# Tuning a minibinder against acylphosphatase, swap by swap

The target is acylphosphatase from a Nitrospirota bacterium: MEKSRAHIFVSGVVQGVFYRASVVSEADRIGGIAGWGRNLRDGRVEIVCEGDRGKVDKLVTWLWKGPEHAQVTDVEVAWKKATGEFSNFDIRL

The starting design is an 87-residue minibinder: QKKEQEIILRAAMRLAKEYDDPELEEFLRQAYEDYKNADVSNEKNAKAFFREMKSFRKNFIRKHGLSPEEFEKLFRKHFRKVAKELQ

Here is the predicted structure of the unmutated complex.
Amino acid sequence: MEKSRAHIFVSGVVQGVFYRASVVSEADRIGGIAGWGRNLRDGRVEIVCEGDRGKVDKLVTWLWKGPEHAQVTDVEVAWKKATGEFSNFDIRL
Amino acid sequence: QKKEQEIILRAAMRLAKEYDDPELEEFLRQAYEDYKNADVSNEKNAKAFFREMKSFRKNFIRKHGLSPEEFEKLFRKHFRKVAKELQ
């Protein structure tokens, strides 16, 4: 199966609610997804990840919900060709 | 406990300031915002907290060229000092 890459921006009340850590946990739960997430200064969360398309789609669906106290207003996804550069899923600076 | 997690955050911040690292200080400010807005006695929130601290440790070690052992010694020193101050 061909790996997919998604570059994602999440908007809303998504900082100060453990969103980044929850993304890593959900990616681990789904399995087969590697990449990173970080908070941006403008209040968004940025995610770059790679995996089988169906698995990344599951993560994107979950991103619209987020952890308990998140209020997600937008999930912007740009699909790109996978590079294979990621071996785990981390929280980045 | 919530008190232990606060000691961890304060110790981590002391360590980041010791190395004059504003990126790691900002990372910890973000972690503090997550921490203070959540019930960290909740298992999911506690796991999320420790995942953020694991990432702090990983980023610190990588950025400053420490061994895991060197990091643990420095962190433990700050942890003990903060714990004593909060008695």
């Amino acid at each position: 199966m061909e790996k997919s890459r998604a570059h994602i921006f999440v908007s809303g009340v998504v900082q100060g609610v453990f969103y980044r850590a929850s993304v890593v946990s959900e990616a681990d739960r789904i399995g087969g997804i590697a990449g990173w997430g970080r908070n941006l200064r403008d209040g968004r969360v940025e995610i770059v990840c790679e995996g089988d398309r169906g698995k990344v789609d599951k993560l994107v669906t979950w991103l619209w919900k987020g952890p308990e106290h998140a209020q997600v207003t937008d999930v912007e996804v740009a699909w790109k060709k996978a590079t294979g550069e990621f071996s785990n899923f981390d929280i980045r600076l | 406990q919530k008190k232990e997690q606060e000691i961890i955050l304060r110790a981590a911040m002391r360590l980041a300031k010791e190395y004059d690292d504003p990126e790691l200080e900002e990372f910890l400010r973000q972690a503090y915002e997550d921490y203070k807005n959540a019930d960290v006695s909740n298992e999911k929130n506690a796991k999320a907290f420790f995942r953020e601290m694991k990432s702090f440790r990983k980023n610190f070690i990588r950025k400053h060229g420490l061994s895991p052992e060197e990091f643990e010694k420095l962190f433990r020193k700050h942890f003990r000092k903060v714990a004593k101050e909060l008695q």

The binder's second and third helices, and the loop between them, face the target. They meet a target loop carrying Gly16, Val17 and Phe18, a helix running through Arg20 and Ser25, strand residue Asn39, and a tail ending in Ile91, Arg92 and Leu93.

All structures and outcomes here are model predictions, not laboratory measurements. Each design is compared with the parent sequence, the best one so far. Swaps are always in the binder, and target residues are identified as such.

## Design 1: What do F27I, N37W, R51S and N59L do together?

Phe27 rests on target Ile91 and Leu93, Asn59 on target Leu93, and Asn37 hydrogen-bonds to the target's Gly16 backbone. Arg51 touches target Ala21, Val24, Ser25 and Asp28.

Result: Predicted binding is far worse, and no reliable complex emerges. The blame can't be assigned to any one swap.

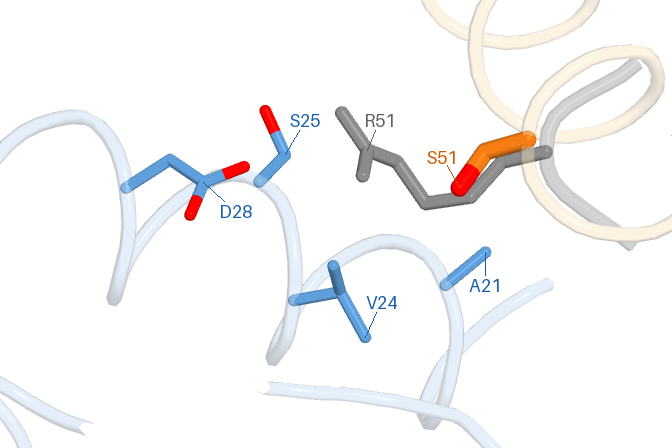
R51S near target Ala21, Val24, Ser25 and Asp28, with the old side chain gray, the new one orange and target residues blue. Here and below, any dashes link polar atoms that lie close in one sampled model; the text goes by what most predictions agree on, which may be fewer bonds.

## Design 2: What happens with R51I?

Arg51 lies against target Ala21 and Val24, hydrogen-bonds to target Ser25 and forms a salt bridge with target Asp28.

Result: This design is predicted to bind better and becomes the parent sequence. Ile51 gives up both polar links but packs against target Ala21, Val24 and Ser25, while binder Lys47 picks up a hydrogen bond to that serine. A compact, greasy side chain probably suits this largely nonpolar patch.

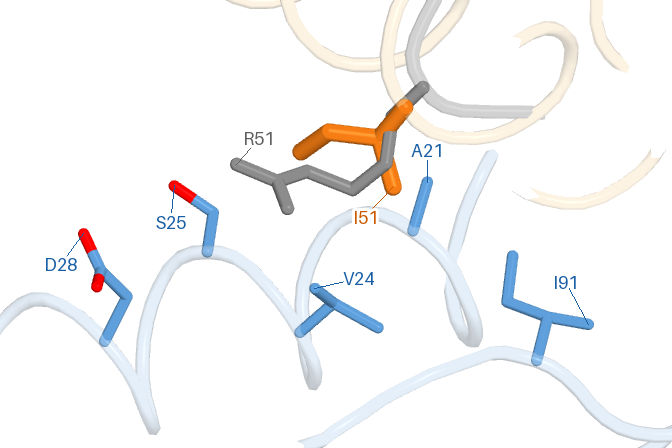
R51I beside target Ala21, Val24, Ser25 and Asp28.

## Design 3: How does F27L fare?

Phe27 lays its ring against target Ile91 and Leu93.

Result: Predicted binding hardly changes, so the parent stays. Leu27 only grazes those residues, and binder Leu24 and two hydrogen bonds also lose their hold. Binder Glu23 and Glu26 now lean on target Leu93, which may compensate.

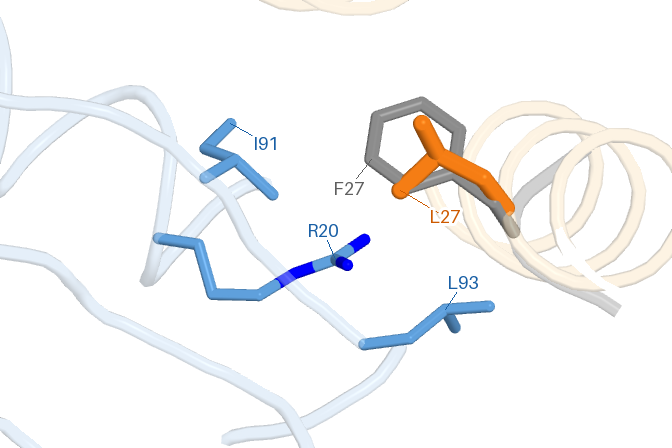
F27L with target Arg20, Ile91 and Leu93.

## Design 4: What about D34F, N37H, K47N and I51L?

Asp34 hydrogen-bonds to the backbone of target Gly16, Val17 and Phe18 and pairs with target Arg20. Asn37 also bonds to target Gly16, while Lys47 and Ile51 meet the target helix.

Result: The design is predicted to bind much worse, with no dependable placement. Phenylalanine can't make Asp34's polar bonds, a plausible cause, though the swaps aren't separated here.

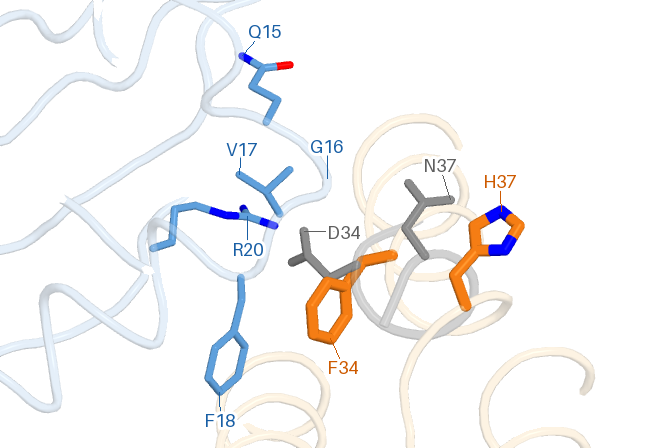
D34F and N37H at the target's Gln15–Phe18 loop and Arg20.

## Design 5: Where do E23F, F49H, E52D and K63L lead?

Glu23 and Lys63 brush target Leu93. Phe49 and Glu52 press on target Phe18, and Glu52 also contacts target Ala21 and pairs with target Arg20.

Result: Predicted binding drops sharply, leaving the binder's position uncertain. A more polar residue 49 or a shorter acid at 52 could each contribute.

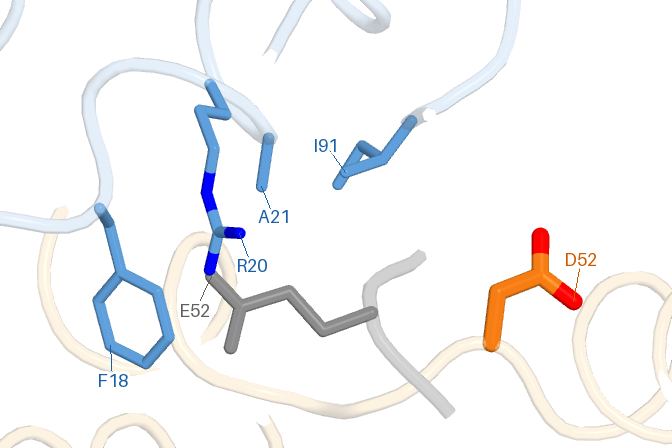
E52D, overlaid on the parent's pose, with target Phe18, Arg20, Ala21 and Ile91.

## Design 6: What does N45D change?

Asn45, in the binder's third helix, sits against target Phe18.

Result: It is predicted to bind worse. Asp45 keeps that contact, while binder Ser55 slips off target Ile91. A charge beside the ring may be unfavorable, but the contacts don't settle the cause.

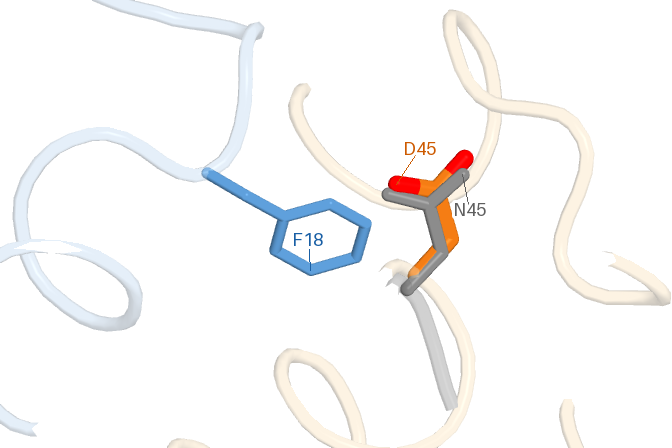
N45D next to target Phe18.

## Design 7: How does Q30D compare?

Gln30 hydrogen-bonds to target Arg20 and Asn39 and packs against the latter.

Result: The prediction is about level, and the swap isn't kept. Asp30 holds on to target Asn39 and forms a salt bridge with target Arg20, while binder Val40 settles against target Phe18. Either amide or acid seems to fit this polar spot.

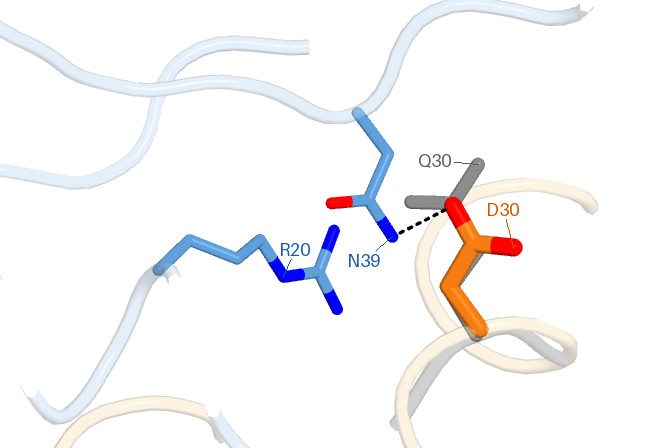
Q30D with target Arg20 and Asn39.

## Design 8: What comes of E23D, E33D, D34Y and E52K?

Glu23 skims target Leu93, and Glu33 skims target Gly16. Asp34 and Glu52 both form salt bridges with target Arg20.

Result: Far worse binding is predicted, without a credible complex. Removing both acids and putting a lysine near the arginine is a likely explanation.

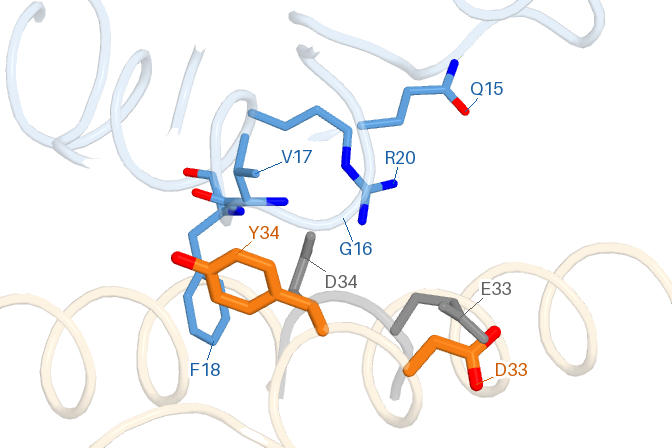
D34Y and E33D, overlaid on the parent's pose, with target Gln15–Phe18 and Arg20.

## Design 9: What is the effect of D34N?

Asp34 bonds to the target's loop backbone and pairs with target Arg20. Asparagine has nearly the same shape but no charge.

Result: This design is predicted to bind far worse. Asn34 keeps the backbone hydrogen bonds and the packing, losing only the salt bridge. That points to the negative charge itself as the key feature.

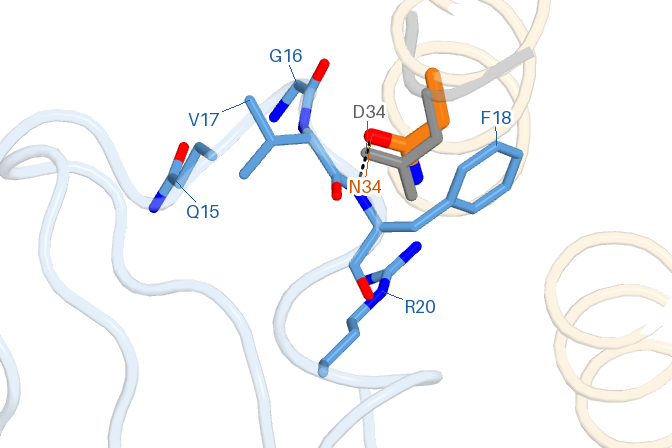
D34N against target Gln15–Phe18 and Arg20.

## Design 10: And V40S?

Val40, in the binder's loop, makes no consistent target contact in the parent sequence.

Result: Predicted binding is essentially unchanged, and the parent stands. Ser40 makes no lasting contact either, which may explain the tolerance, although binder Ser55 and Asn59 lose their links to target Ile91.

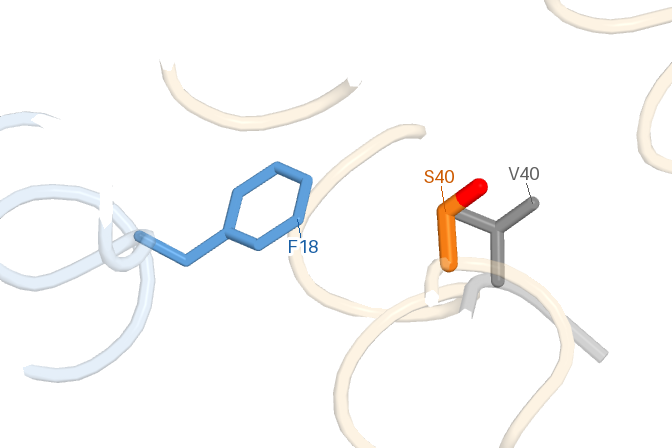
V40S and target Phe18.

## Design 11: What does D34L do?

Besides its polar bonds, Asp34 packs against target Gly16 and Phe18. Leucine is similarly branched but nonpolar.

Result: The binder is predicted to bind much worse. Leu34 retains only the contact with target Phe18, and binder Glu52 comes off that ring. Packing apparently can't replace the hydrogen bonds and salt bridge.

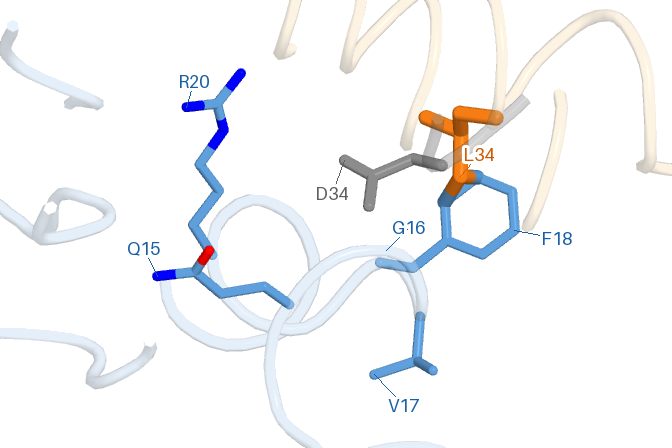
D34L beside target Gln15–Phe18 and Arg20.

## Design 12: How do L24Q, F27E, D34L and F49K play out?

Leu24 and Phe27 cover target Leu93, with Phe27 also reaching target Ile91. Asp34 grips the target loop, and Phe49 meets target Phe18.

Result: Predicted binding falls steeply, and no trustworthy arrangement appears. D34L does great damage alone, so we learn little about the other swaps.

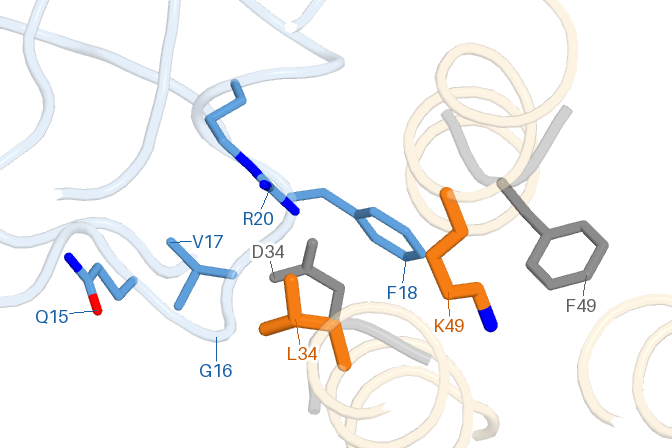
D34L and F49K, overlaid on the parent's pose, with target Gln15–Phe18 and Arg20.

## Design 13: What follows from L24M, F27L, Y35G and E52K?

Leu24 and Phe27 rest on the target's tail, Tyr35 lightly touches target Phe18, and Glu52 pairs with target Arg20.

Result: It is predicted to bind far worse, with its placement unresolved. F27L is neutral alone, so suspicion falls on the charge reversal at 52 or a helix-loosening glycine at 35.

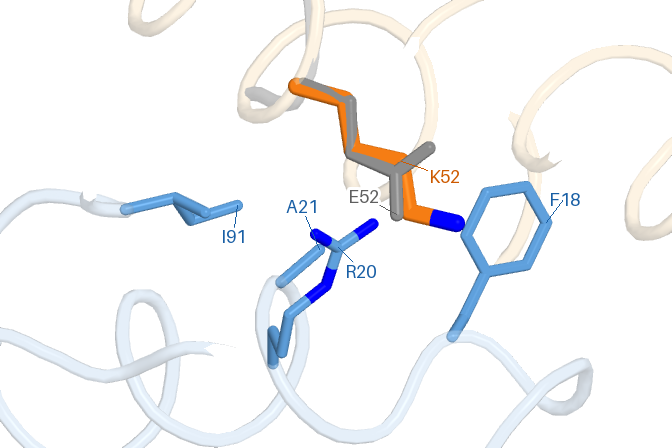
E52K, overlaid on the parent's pose, with target Phe18, Arg20, Ala21 and Ile91.

## Design 14: How does I51E do?

Ile51 packs against target Ala21, Val24 and Ser25.

Result: Much worse binding is predicted. Glu51 makes only glancing contacts, and binder Lys47 loses its bond to target Ser25. An acid probably suits this patch poorly, especially with target Asp28 nearby.

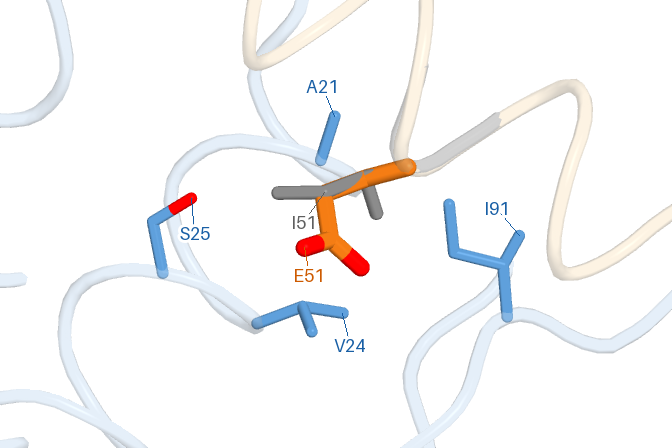
I51E facing target Ala21, Val24, Ser25 and Ile91.

## Design 15: What do F27W, A31M, A38I and K58L add up to?

Phe27 rests on target Ile91 and Leu93, and Ala38 on target Phe18. Ala31 grazes target Arg20, as Lys58 does target Asn88 and Asp90.

Result: The combination is predicted to bind far worse. Trp27 and Ile38 keep their partners, Met31 finds none, and Leu58 stays marginal. Binder Gln30 loses its bond to target Arg20, and Asp34 its bond to target Val17. Added bulk may disturb this polar network, despite new packing from binder Tyr35 and Glu52.

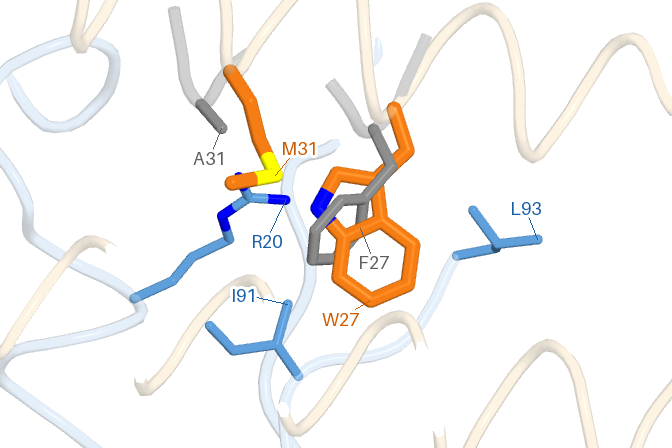
F27W and A31M with target Arg20, Ile91 and Leu93.

## Design 16: What happens with E26Q, Q30D, A31S and R62K?

Glu26 has no stable contact. Gln30 bonds to target Arg20 and Asn39, Ala31 skims target Arg20, and Arg62 pairs with target Asp90.

Result: This design is predicted to bind better, and all four swaps enter the parent sequence. Gln26 packs against target Arg41, Asp30 pairs with that arginine while keeping target Asn39, and Ser31 hydrogen-bonds to target Arg20. Lys62 drops the salt bridge, and binder Lys47 and Ile51 let go of target Ser25. Engaging both arginines may explain the gain, but no single swap earns the credit, and Q30D alone is neutral.

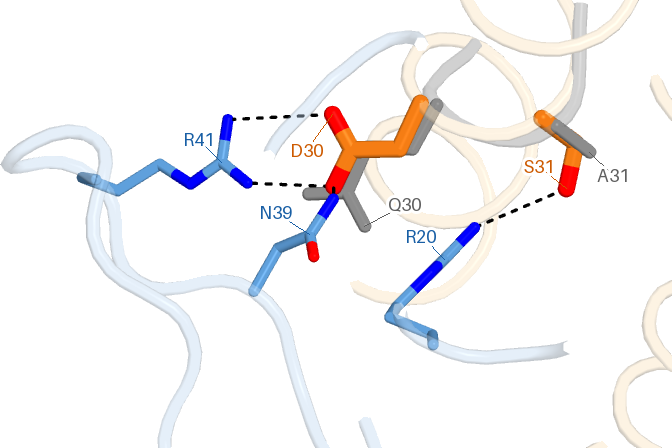
Q30D and A31S with target Arg20, Asn39 and Arg41.

## Design 17: What does Q26R bring?

Gln26 lies against target Arg41.

Result: Predicted binding stays much the same, so the parent is retained. Arg26 keeps the packing but brings like charges together, and binder Asp30 loses its salt bridge to target Arg41. The contacts don't explain why this costs so little.

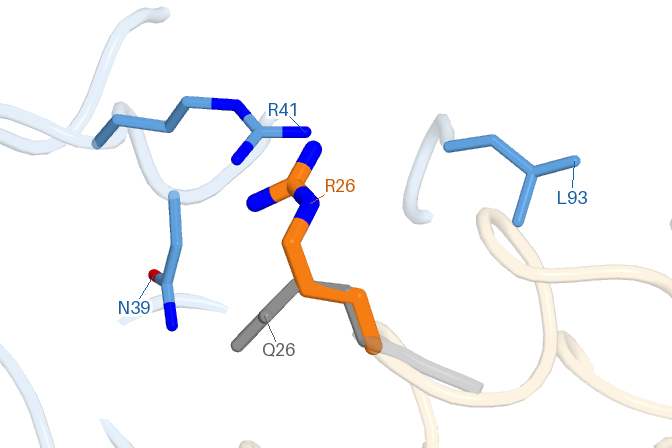
Q26R near target Asn39, Arg41 and Leu93.

## The final design

Design 16 is the overall best, carrying E26Q, Q30D, A31S, R51I and R62K: QKKEQEIILRAAMRLAKEYDDPELEQFLRDSYEDYKNADVSNEKNAKAFFIEMKSFRKNFIKKHGLSPEEFEKLFRKHFRKVAKELQ

It is predicted to bind better than the starting design, and its interface is modelled with confidence.

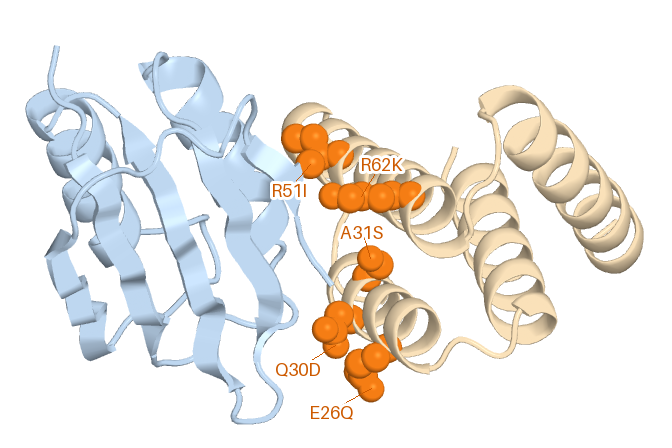
The final complex, with the target pale blue, the binder pale orange and the changed side chains as orange spheres.

## What this target wants

Above all, the predictions favor aspartate at binder position 34, where it bonds to the target's Gly16–Phe18 backbone and pairs with target Arg20. Binder Glu52 and Ser31 also engage that arginine, though neither position is tested alone. At position 51, they favor nonpolar isoleucine against target Ala21 and Val24.

Binder Ala38, Asn45, Ala48 and Phe49 surround target Phe18, while binder Leu24, Phe27, Ser55 and Asn59 cover target Ile91 and Leu93. There is modelled leeway for leucine at 27, an amide or acid at 30, serine at 40 and arginine at 26.

The predictions argue against removing the charge at 34 or placing an acid at 45 or 51. More tentatively, since the evidence comes from combined swaps, they discourage lysine at 52 and added bulk at 27, 31 and 38 together.